Student: How can an antibody grip a site that mixes positive and negative side chains with small polar residues and exposed backbone? The target is a HicA family toxin from a Dermabacter type II toxin-antitoxin system.

Target: MVKPLKYRDAAKVLRARGWRHDSTRGSHEKWKHPLNPSPIILPAHPEISPGVIRSIARTLGSQAPKEWR

Starting Fv: VH: QVQLQESGPGLVKPSETLSLTCTVSGGSVSSDDWSWIRQPPGKGLEWIGYIYSSVYTDYNPSLKSRVTISVDTAKNQFSLNLNSVTAADTAVYYCARDGKVKSSSGRTYTVMDVWGQGTPVTVSS VL: DIVMTQSPLSLPVTPGEPASMSCRSSQSVLLTNGYNYLDWYLQKPGQSPQLLIYLASNRFSGVSDRFSGSGSGTNFTLKISRVEAEDVGVYYCMQILEPPDTFGPGTKVDIK

In silico complex, binder last:
């Protein structure tokens, strides 16, 4: 069961996996990786919902932390 | 200088699919992010959805079950498909670029900075 | 959805005089980063919308300094310091904080 995460913890994982912030649309940040055509959309809320974490984990694939699956 | 032009049939029968195309010139469809917006006759504007990085879509929940936005990089176009149309879908349809501006702090923000001229679509038998 | 309202819906103006219009959101569009995600668009008769103001108070490139935006949270104002005939049209506020993006109903500016 995926639990909510704090924004800073999610962002730390993305940076560690080579993702970079590209732009912001309101409360939603677009993150990009040079080797992945799909962007990640990360809400800039203090907590990130389990649904969002599952979506990010799908994009990360095998690089997703175990606790995000 | 990026310019946008909508194209497609102006008349669509009820229950059929509305298909529109936005042609991008002065830039690459794969380099920017894109939105579709519509305006019923004599009414205000309604955001339909966007496509980011040619693959990531998000749609207005009121339309989500019927709408698809896609990119064709070979033709330098992005498209709107709206299934099962009714008279309520009669509107002028606009494509727009979700462009980027910088604040004084250097952060990048999204705005709809370039719009097509709009294409009227009537849904009628 | 964040509901946007505007007043007045109709604003007759006299060329050379100032004009002011309001926009209100059903919830705050101020994010913790200090920015208000509220944009203003002008749709002139027979034209597509054009961006005037972004992030509540920033004029978009090429927009006359006669236009200014202000406000925070749920209440926003667009002002025209001296109305010109070319300012006729419908002014929409739009929130871009949370999808779906939502527009206000517009303030129609006309020469009286």
């Amino acid at each position: 069961m995926v639990k909510p995460l704090k924004y800073r913890d999610a962002a730390k994982v993305l940076r560690a996996r080579g993702w970079r912030h590209d732009s912001t649309r309101g409360s939603h940040e677009k993150w990009k990786h040079p080797l992945n055509p799909s962007p990640i959309i990360l809400p800039a809320h203090p907590e990130i919902s389990p649904g969002v974490i599952r979506s990010i984990a799908r994009t990360l694939g095998s690089q997703a932390p175990k606790e995000w699956r | 200088q990026v310019q946008l032009q909508e194209s497609g049939p102006g008349l669509v029968k009820p229950s059929e699919t509305l298909s529109l195309t936005c042609t991008v010139s002065g830039g690459s469809v794969s380099s920017d992010d894109w939105s579709w917006i519509r305006q019923p006759p004599g009414k205000g504007l309604e955001w339909i959805g966007y496509i980011y990085s040619s693959v990531y879509t998000d749609y207005n929940p009121s339309l989500k079950s019927r709408v698809t936005i896609s990119v064709d990089t070979a033709k330098n176009q992005f498209s709107l498909n709206l299934n099962s149309v009714t008279a309520a879908d009669t509107a002028v349809y606009y494509c727009a670029r979700d462009g980027k501006v910088k604040s004084s702090s250097g952060r990048t923000y999204t705005v709809m900075d370039v719009w097509g001229q709009g294409t009227p679509v009537t849904v009628s038998s | 959805d964040i509901v946007m309202t505007q007043s007045p819906l109709s604003l007759p103006v006299t060329p050379g005089e100032p004009a002011s219009m309001s926009c209100r959101s059903s919830q705050s569009v101020l994010l913790t980063n200090g920015y208000n995600y509220l944009d203003w668009y002008l749709q002139k008769p027979g034209q597509s919308p054009q961006l005037l103001i972004y992030l509540a108070s920033n004029r978009f490139s090429g927009v006359s300094d006669r236009f200014s935006g202000s406000g925070s949270g749920t209440n926003f104002t667009l002002k025209i310091s001296r109305v010109e005939a070319e300012d006729v049209g419908v002014y929409y506020c739009m929130q871009i904080l949370e999808p779906p993006d939502t527009f206000g109903p517009g303030t129609k500016v006309d020469i009286k």

Tutor: The structures and effects discussed here are a model's predictions, plausible but never measured. Numbering is sequential along each chain; HC and LC mark the antibody's heavy and light chains, and unmarked residues are the target's. Initially, HC D98 and LC D101 form salt bridges with R25, HC D33 with K30, and HC K100 with D22. Both CDR3 loops hydrogen-bond to the target's backbone. Each mutant is compared with the parent, the best design so far.

Student: What happens with LC Y to H at position 37 and LC D to G at position 101?

Tutor: The mutant scores level with the parent, which stays. Histidine rests against G26 as tyrosine does. Glycine gives up the salt bridge to R25, and HC Y52 loses its hydrogen bond there, so both seem dispensable in this setting.

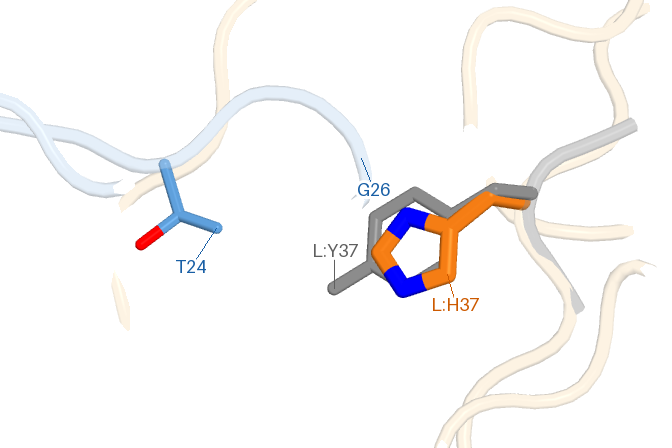
LC Y to H at position 37 near T24 and G26, with the old side chain gray, the new orange and target residues blue. Each close-up shows one of several predicted models, with close polar atoms joined by dashes; the text counts only contacts that most of the models share.

Student: And LC P to S at position 99 with LC D to W at position 101?

Tutor: That is far less likely to bind, by the model. The original residues touch H28 and pair with R25, but the mutant cannot be placed reliably. Tryptophan may crowd the arginine, or losing proline may loosen CDR-L3.

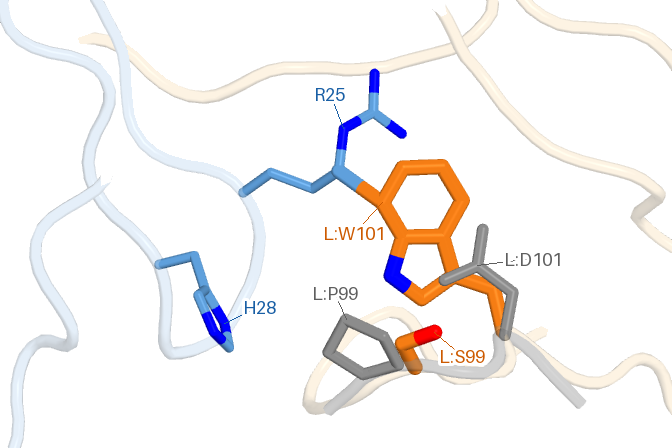
LC P to S at position 99 and D to W at position 101, with R25 and H28.

Student: What about LC L to S at position 31 and LC E to N at position 98?

Tutor: Predicted binding is about the same, so neither is kept. Serine loses leucine's contact with S27. Asparagine retains glutamate's hydrogen bond to S27 but not to H45. A new bond from LC Y37 to the G26 backbone may offset the losses.

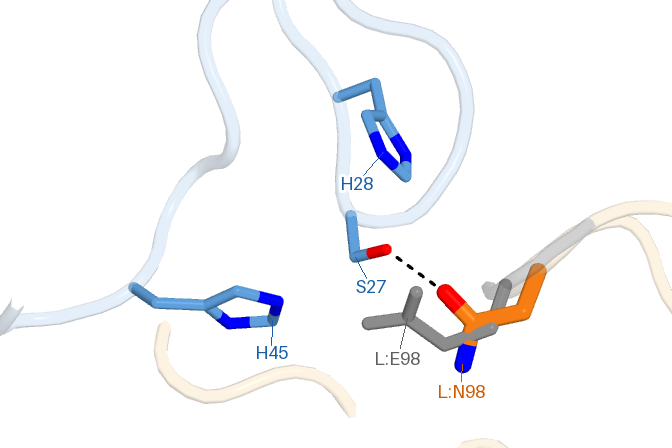
LC E to N at position 98, with S27, H28 and H45.

Student: Suppose we combine HC Y to F at position 52 and LC L to I at position 31?

Tutor: They score alongside the parent, which remains. Phenylalanine, lacking the hydroxyl, lets go of R25 but still lies against K30 and reaches I41. Isoleucine loses touch with S27. The HC Y52 hydroxyl appears optional.

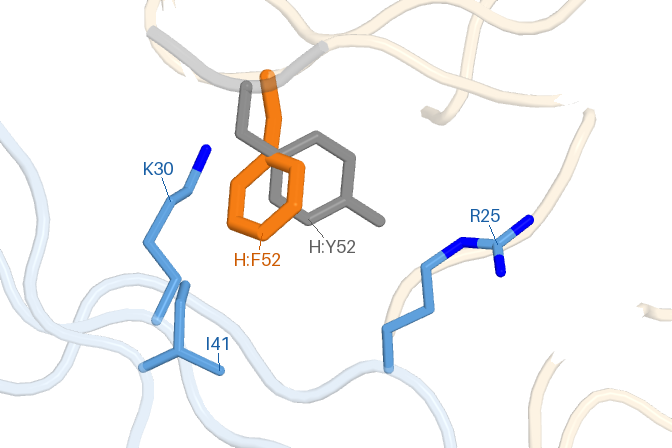
HC Y to F at position 52, with R25, K30 and I41.

Student: How about LC I to V at position 96 with LC D to H at position 101?

Tutor: The pair is predicted to destabilize the complex. Both parent residues contact R25, and LC I96 also bonds backbone to backbone with G26. Reshaping the arginine's surroundings may be costly, though the mutant's geometry is too uncertain to tell.

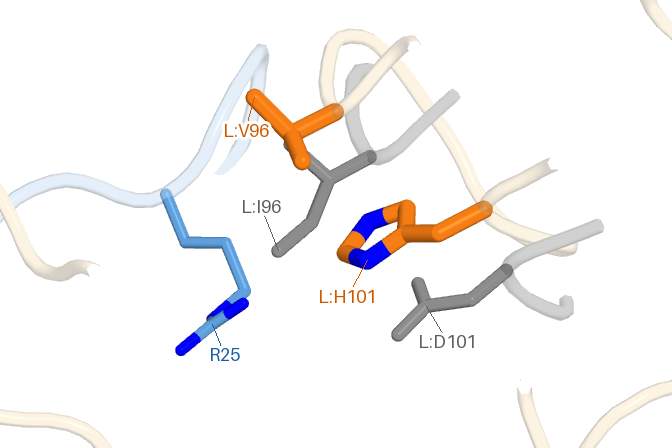
LC I to V at position 96 and D to H at position 101, with R25.

Student: And HC Y to Q at position 50 with LC I to Y at position 96?

Tutor: This is expected to be a weaker binder. Both original side chains lie against R25, and no dependable arrangement emerges for their replacements. Removing a ring on one side and adding one on another may spoil the fit.

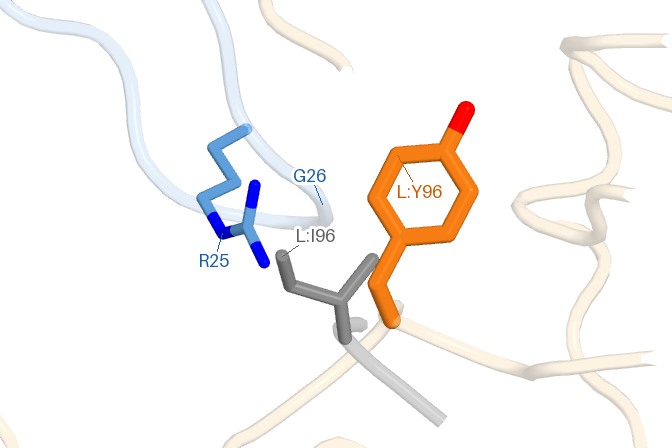
LC I to Y at position 96, with R25 and G26.

Student: What of HC Y to N at position 52 with LC D to G at position 101?

Tutor: It scores far below the parent. The ring against R25 and K30 goes, as does a salt bridge to R25, and the new contacts are unresolved. Since this glycine is tolerated in another pairing, suspicion falls on losing the ring, alone or in combination.

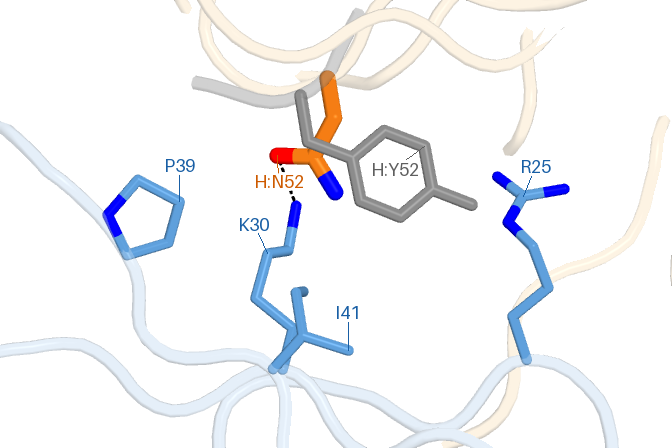
HC Y to N at position 52, with R25, K30, P39 and I41.

Student: What follows from HC T to N at position 108 and LC Y to N at position 37?

Tutor: They are predicted to stabilize the complex, and this mutant becomes the parent. HC N108 keeps threonine's contact with S23 and backbone bond to T24, adding a hydrogen bond to the D22 backbone. LC N37 still touches G26. An amide suits exposed backbone, but either mutation could supply the gain.

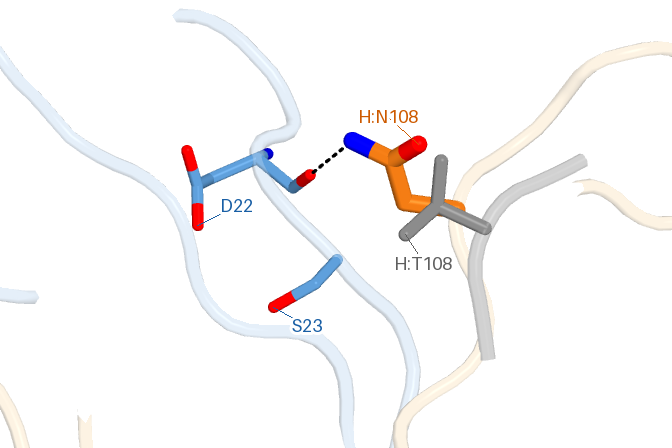
HC T to N at position 108, with D22 and S23.

Student: What does HC D to R at position 33 do alone?

Tutor: By the model, it makes binding less likely. This CDR-H1 residue loses its salt bridge with K30 and brings positive charge against R25. An acid probably suits these basic neighbours better.

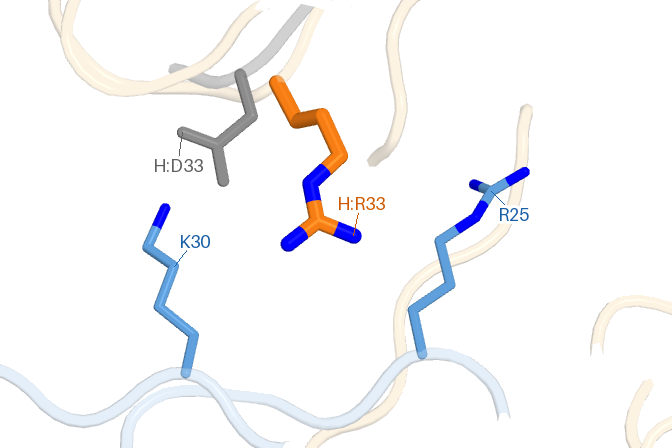
HC D to R at position 33, with R25 and K30.

Student: And HC Y to K at position 50 with HC D to Q at position 98?

Tutor: Little change is predicted, and the parent stands. Lysine replaces a ring against R25 with a like charge, while glutamine touches R25 without the salt bridge. HC T110 gains a backbone hydrogen bond to R25, but the contacts hardly explain such tolerance.

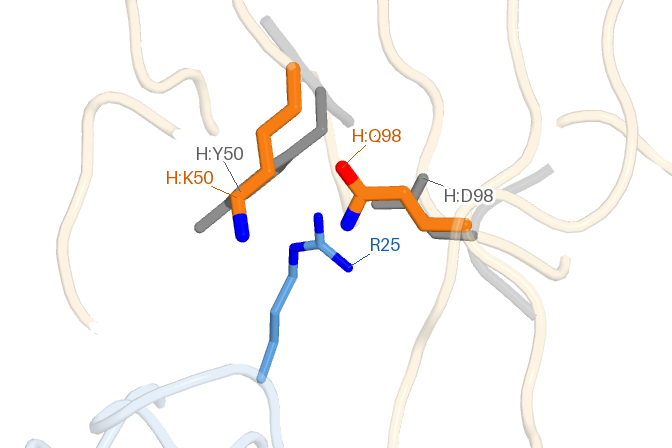
HC Y to K at position 50 and D to Q at position 98, with R25.

Student: How does HC D to S at position 98 fare with HC N to E at position 108?

Tutor: The mutant scores below the parent. Serine loses the salt bridge and has no lasting contact with R25. Glutamate keeps the backbone bond to T24 but loses D22 and S23, perhaps because D22 repels it.

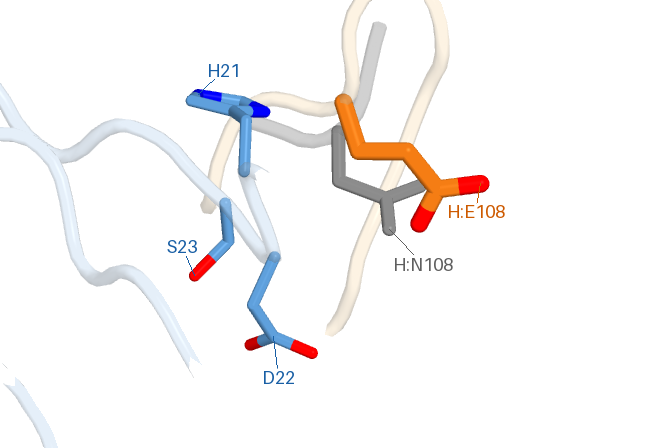
HC N to E at position 108, with H21, D22 and S23.

Student: What about LC T to Y at position 32?

Tutor: We expect a stronger binder, and it becomes the parent. Threonine in CDR-L1 only grazes A44, whereas tyrosine lies against A44, H45 and P46. The broad ring probably covers loop surface beyond a short side chain's reach.

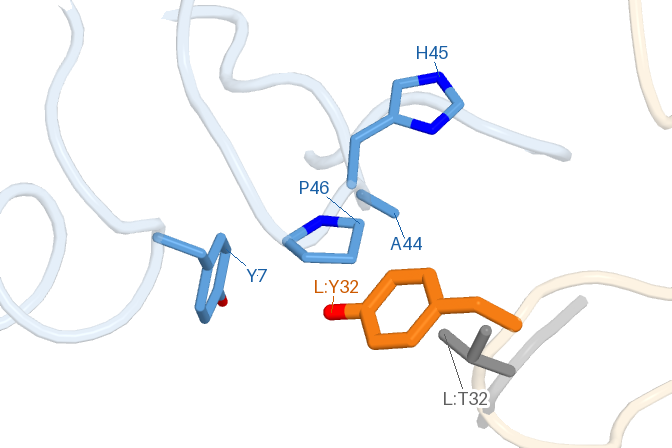
LC T to Y at position 32, with Y7, A44, H45 and P46.

Student: And HC Y to H at position 56 with HC N to L at position 108?

Tutor: That is about as likely to bind, by the model, so the parent is retained. Histidine keeps P39 but loses I41. Leucine preserves the S23 contact and T24 backbone bond without bonding to D22, suggesting that asparagine's extra hydrogen bond is not essential.

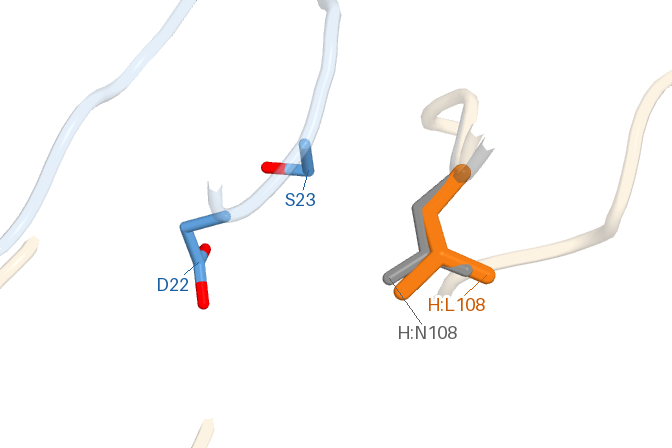
HC N to L at position 108, with D22 and S23.

Student: Suppose we pair HC K to E at position 100 with LC Y to R at position 32?

Tutor: The prediction is a greatly destabilized complex. Glutamate gains a hydrogen bond to S23 but turns the D22 salt bridge into a meeting of like charges. Arginine merely brushes P46, giving up tyrosine's broad contact. Both plausibly contribute.

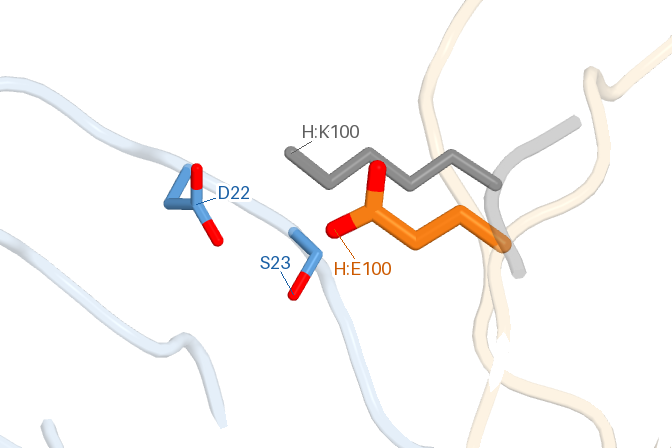
HC K to E at position 100, with D22 and S23.

Student: What happens with HC T to Y at position 110?

Tutor: A much weaker binder is expected. Threonine hydrogen-bonds to the T24 backbone and touches R25. Tyrosine contacts S23, T24 and R25, but those bonds vanish, as does the one between LC I96 and G26. Its bulk probably pries the backbones apart.

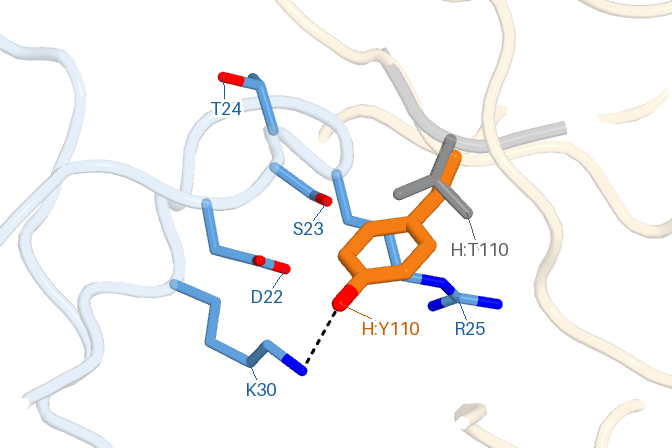
HC T to Y at position 110, with D22, S23, T24, R25 and K30.

Student: And HC Y to Q at position 109 with LC D to L at position 101?

Tutor: This scores above the parent and replaces it. Glutamine hydrogen-bonds to the T24 backbone, where tyrosine only rests against that residue. Leucine trades the R25 salt bridge for packing, which arginine's long side chain allows. Hydrogen bonds also appear from HC S53 to K30 and from LC N37 to the G26 backbone, although HC T110 loses one to T24. Neither mutation can be credited alone.

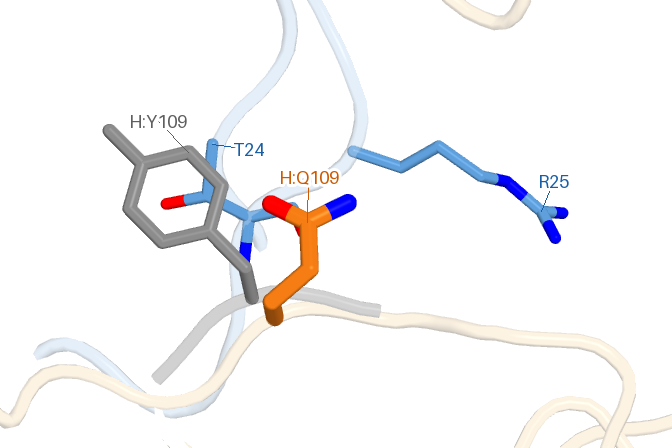
HC Y to Q at position 109, with T24 and R25.

Student: How about HC T to V at position 110 with LC L to N at position 31?

Tutor: Predicted stability is essentially unchanged, and neither is carried forward. Valine drops threonine's hydrogen bond to S23 but keeps the T24 backbone bond and R25 contact, suggesting that size matters more than the hydroxyl. Asparagine exchanges contact with S27 for a bond to the G26 backbone.

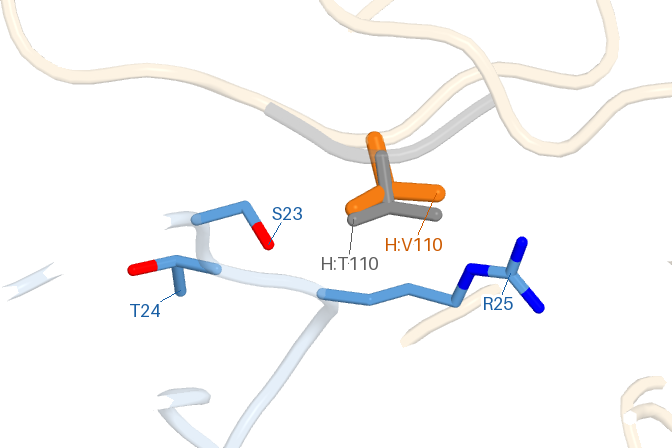
HC T to V at position 110, with S23, T24 and R25.

Student: What of HC D to L at position 33 with HC Y to Q at position 52?

Tutor: Together they score far below the parent. Leucine forfeits the K30 salt bridge. Glutamine loses tyrosine's bond to R25 and only skims K30 and I41, while HC S53 also releases K30. Stripping that lysine of partners is a likely cause.

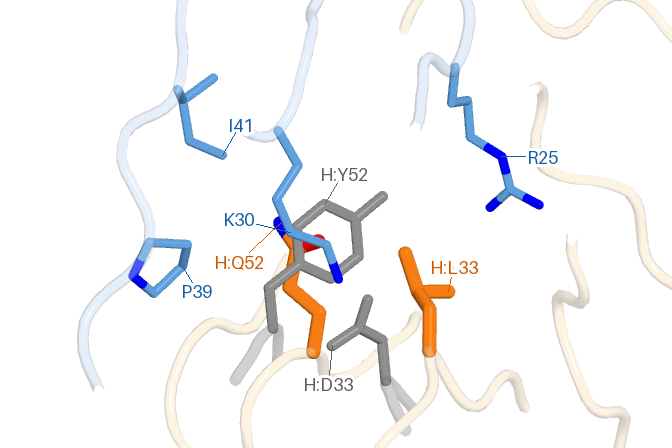
HC D to L at position 33 and Y to Q at position 52, with R25, K30, P39 and I41.

Student: Which design is best overall?

Tutor: The current parent, carrying HC N108 and HC Q109 with LC Y32, LC N37 and LC L101. It scores far above the starting design, with moderate confidence in its predicted interface.

Final Fv: VH: QVQLQESGPGLVKPSETLSLTCTVSGGSVSSDDWSWIRQPPGKGLEWIGYIYSSVYTDYNPSLKSRVTISVDTAKNQFSLNLNSVTAADTAVYYCARDGKVKSSSGRNQTVMDVWGQGTPVTVSS VL: DIVMTQSPLSLPVTPGEPASMSCRSSQSVLLYNGYNNLDWYLQKPGQSPQLLIYLASNRFSGVSDRFSGSGSGTNFTLKISRVEAEDVGVYYCMQILEPPLTFGPGTKVDIK

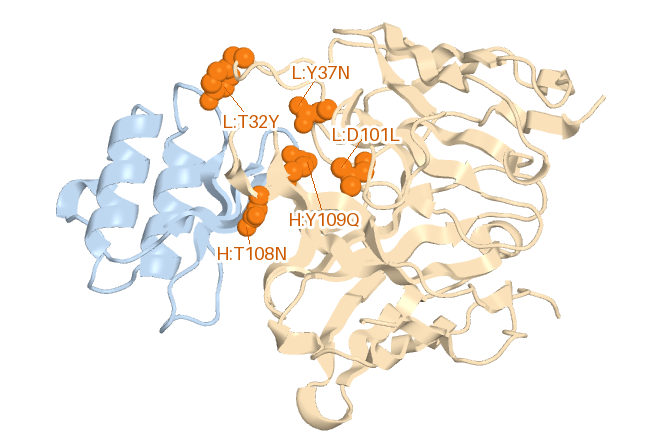
The final complex, with the target pale blue, the binder pale orange and side chains that differ from the start as orange spheres.

Student: So what does this target want from a binder?

Tutor: The predictions favor close backbone pairing along T24 to S27, through HC positions 108 and 110 and LC positions 96 and 97. HC position 110 suits a compact threonine or valine, while LC position 32 benefits from tyrosine against A44 to P46. They also favor an acid at HC position 33 and an aromatic ring at HC position 52 beside K30, and lysine at HC position 100 facing D22. R25 seems to need snug neighbours more than any particular salt bridge.

Amides at HC positions 108 and 109 and LC position 37, and leucine at LC position 101, are favored too, though that evidence comes from paired mutations, as it does for HC positions 52 and 100. The predictions argue against reversing the charges facing K30 and D22, adding bulk at HC position 110 and, more tentatively, putting rings at LC positions 96 and 101.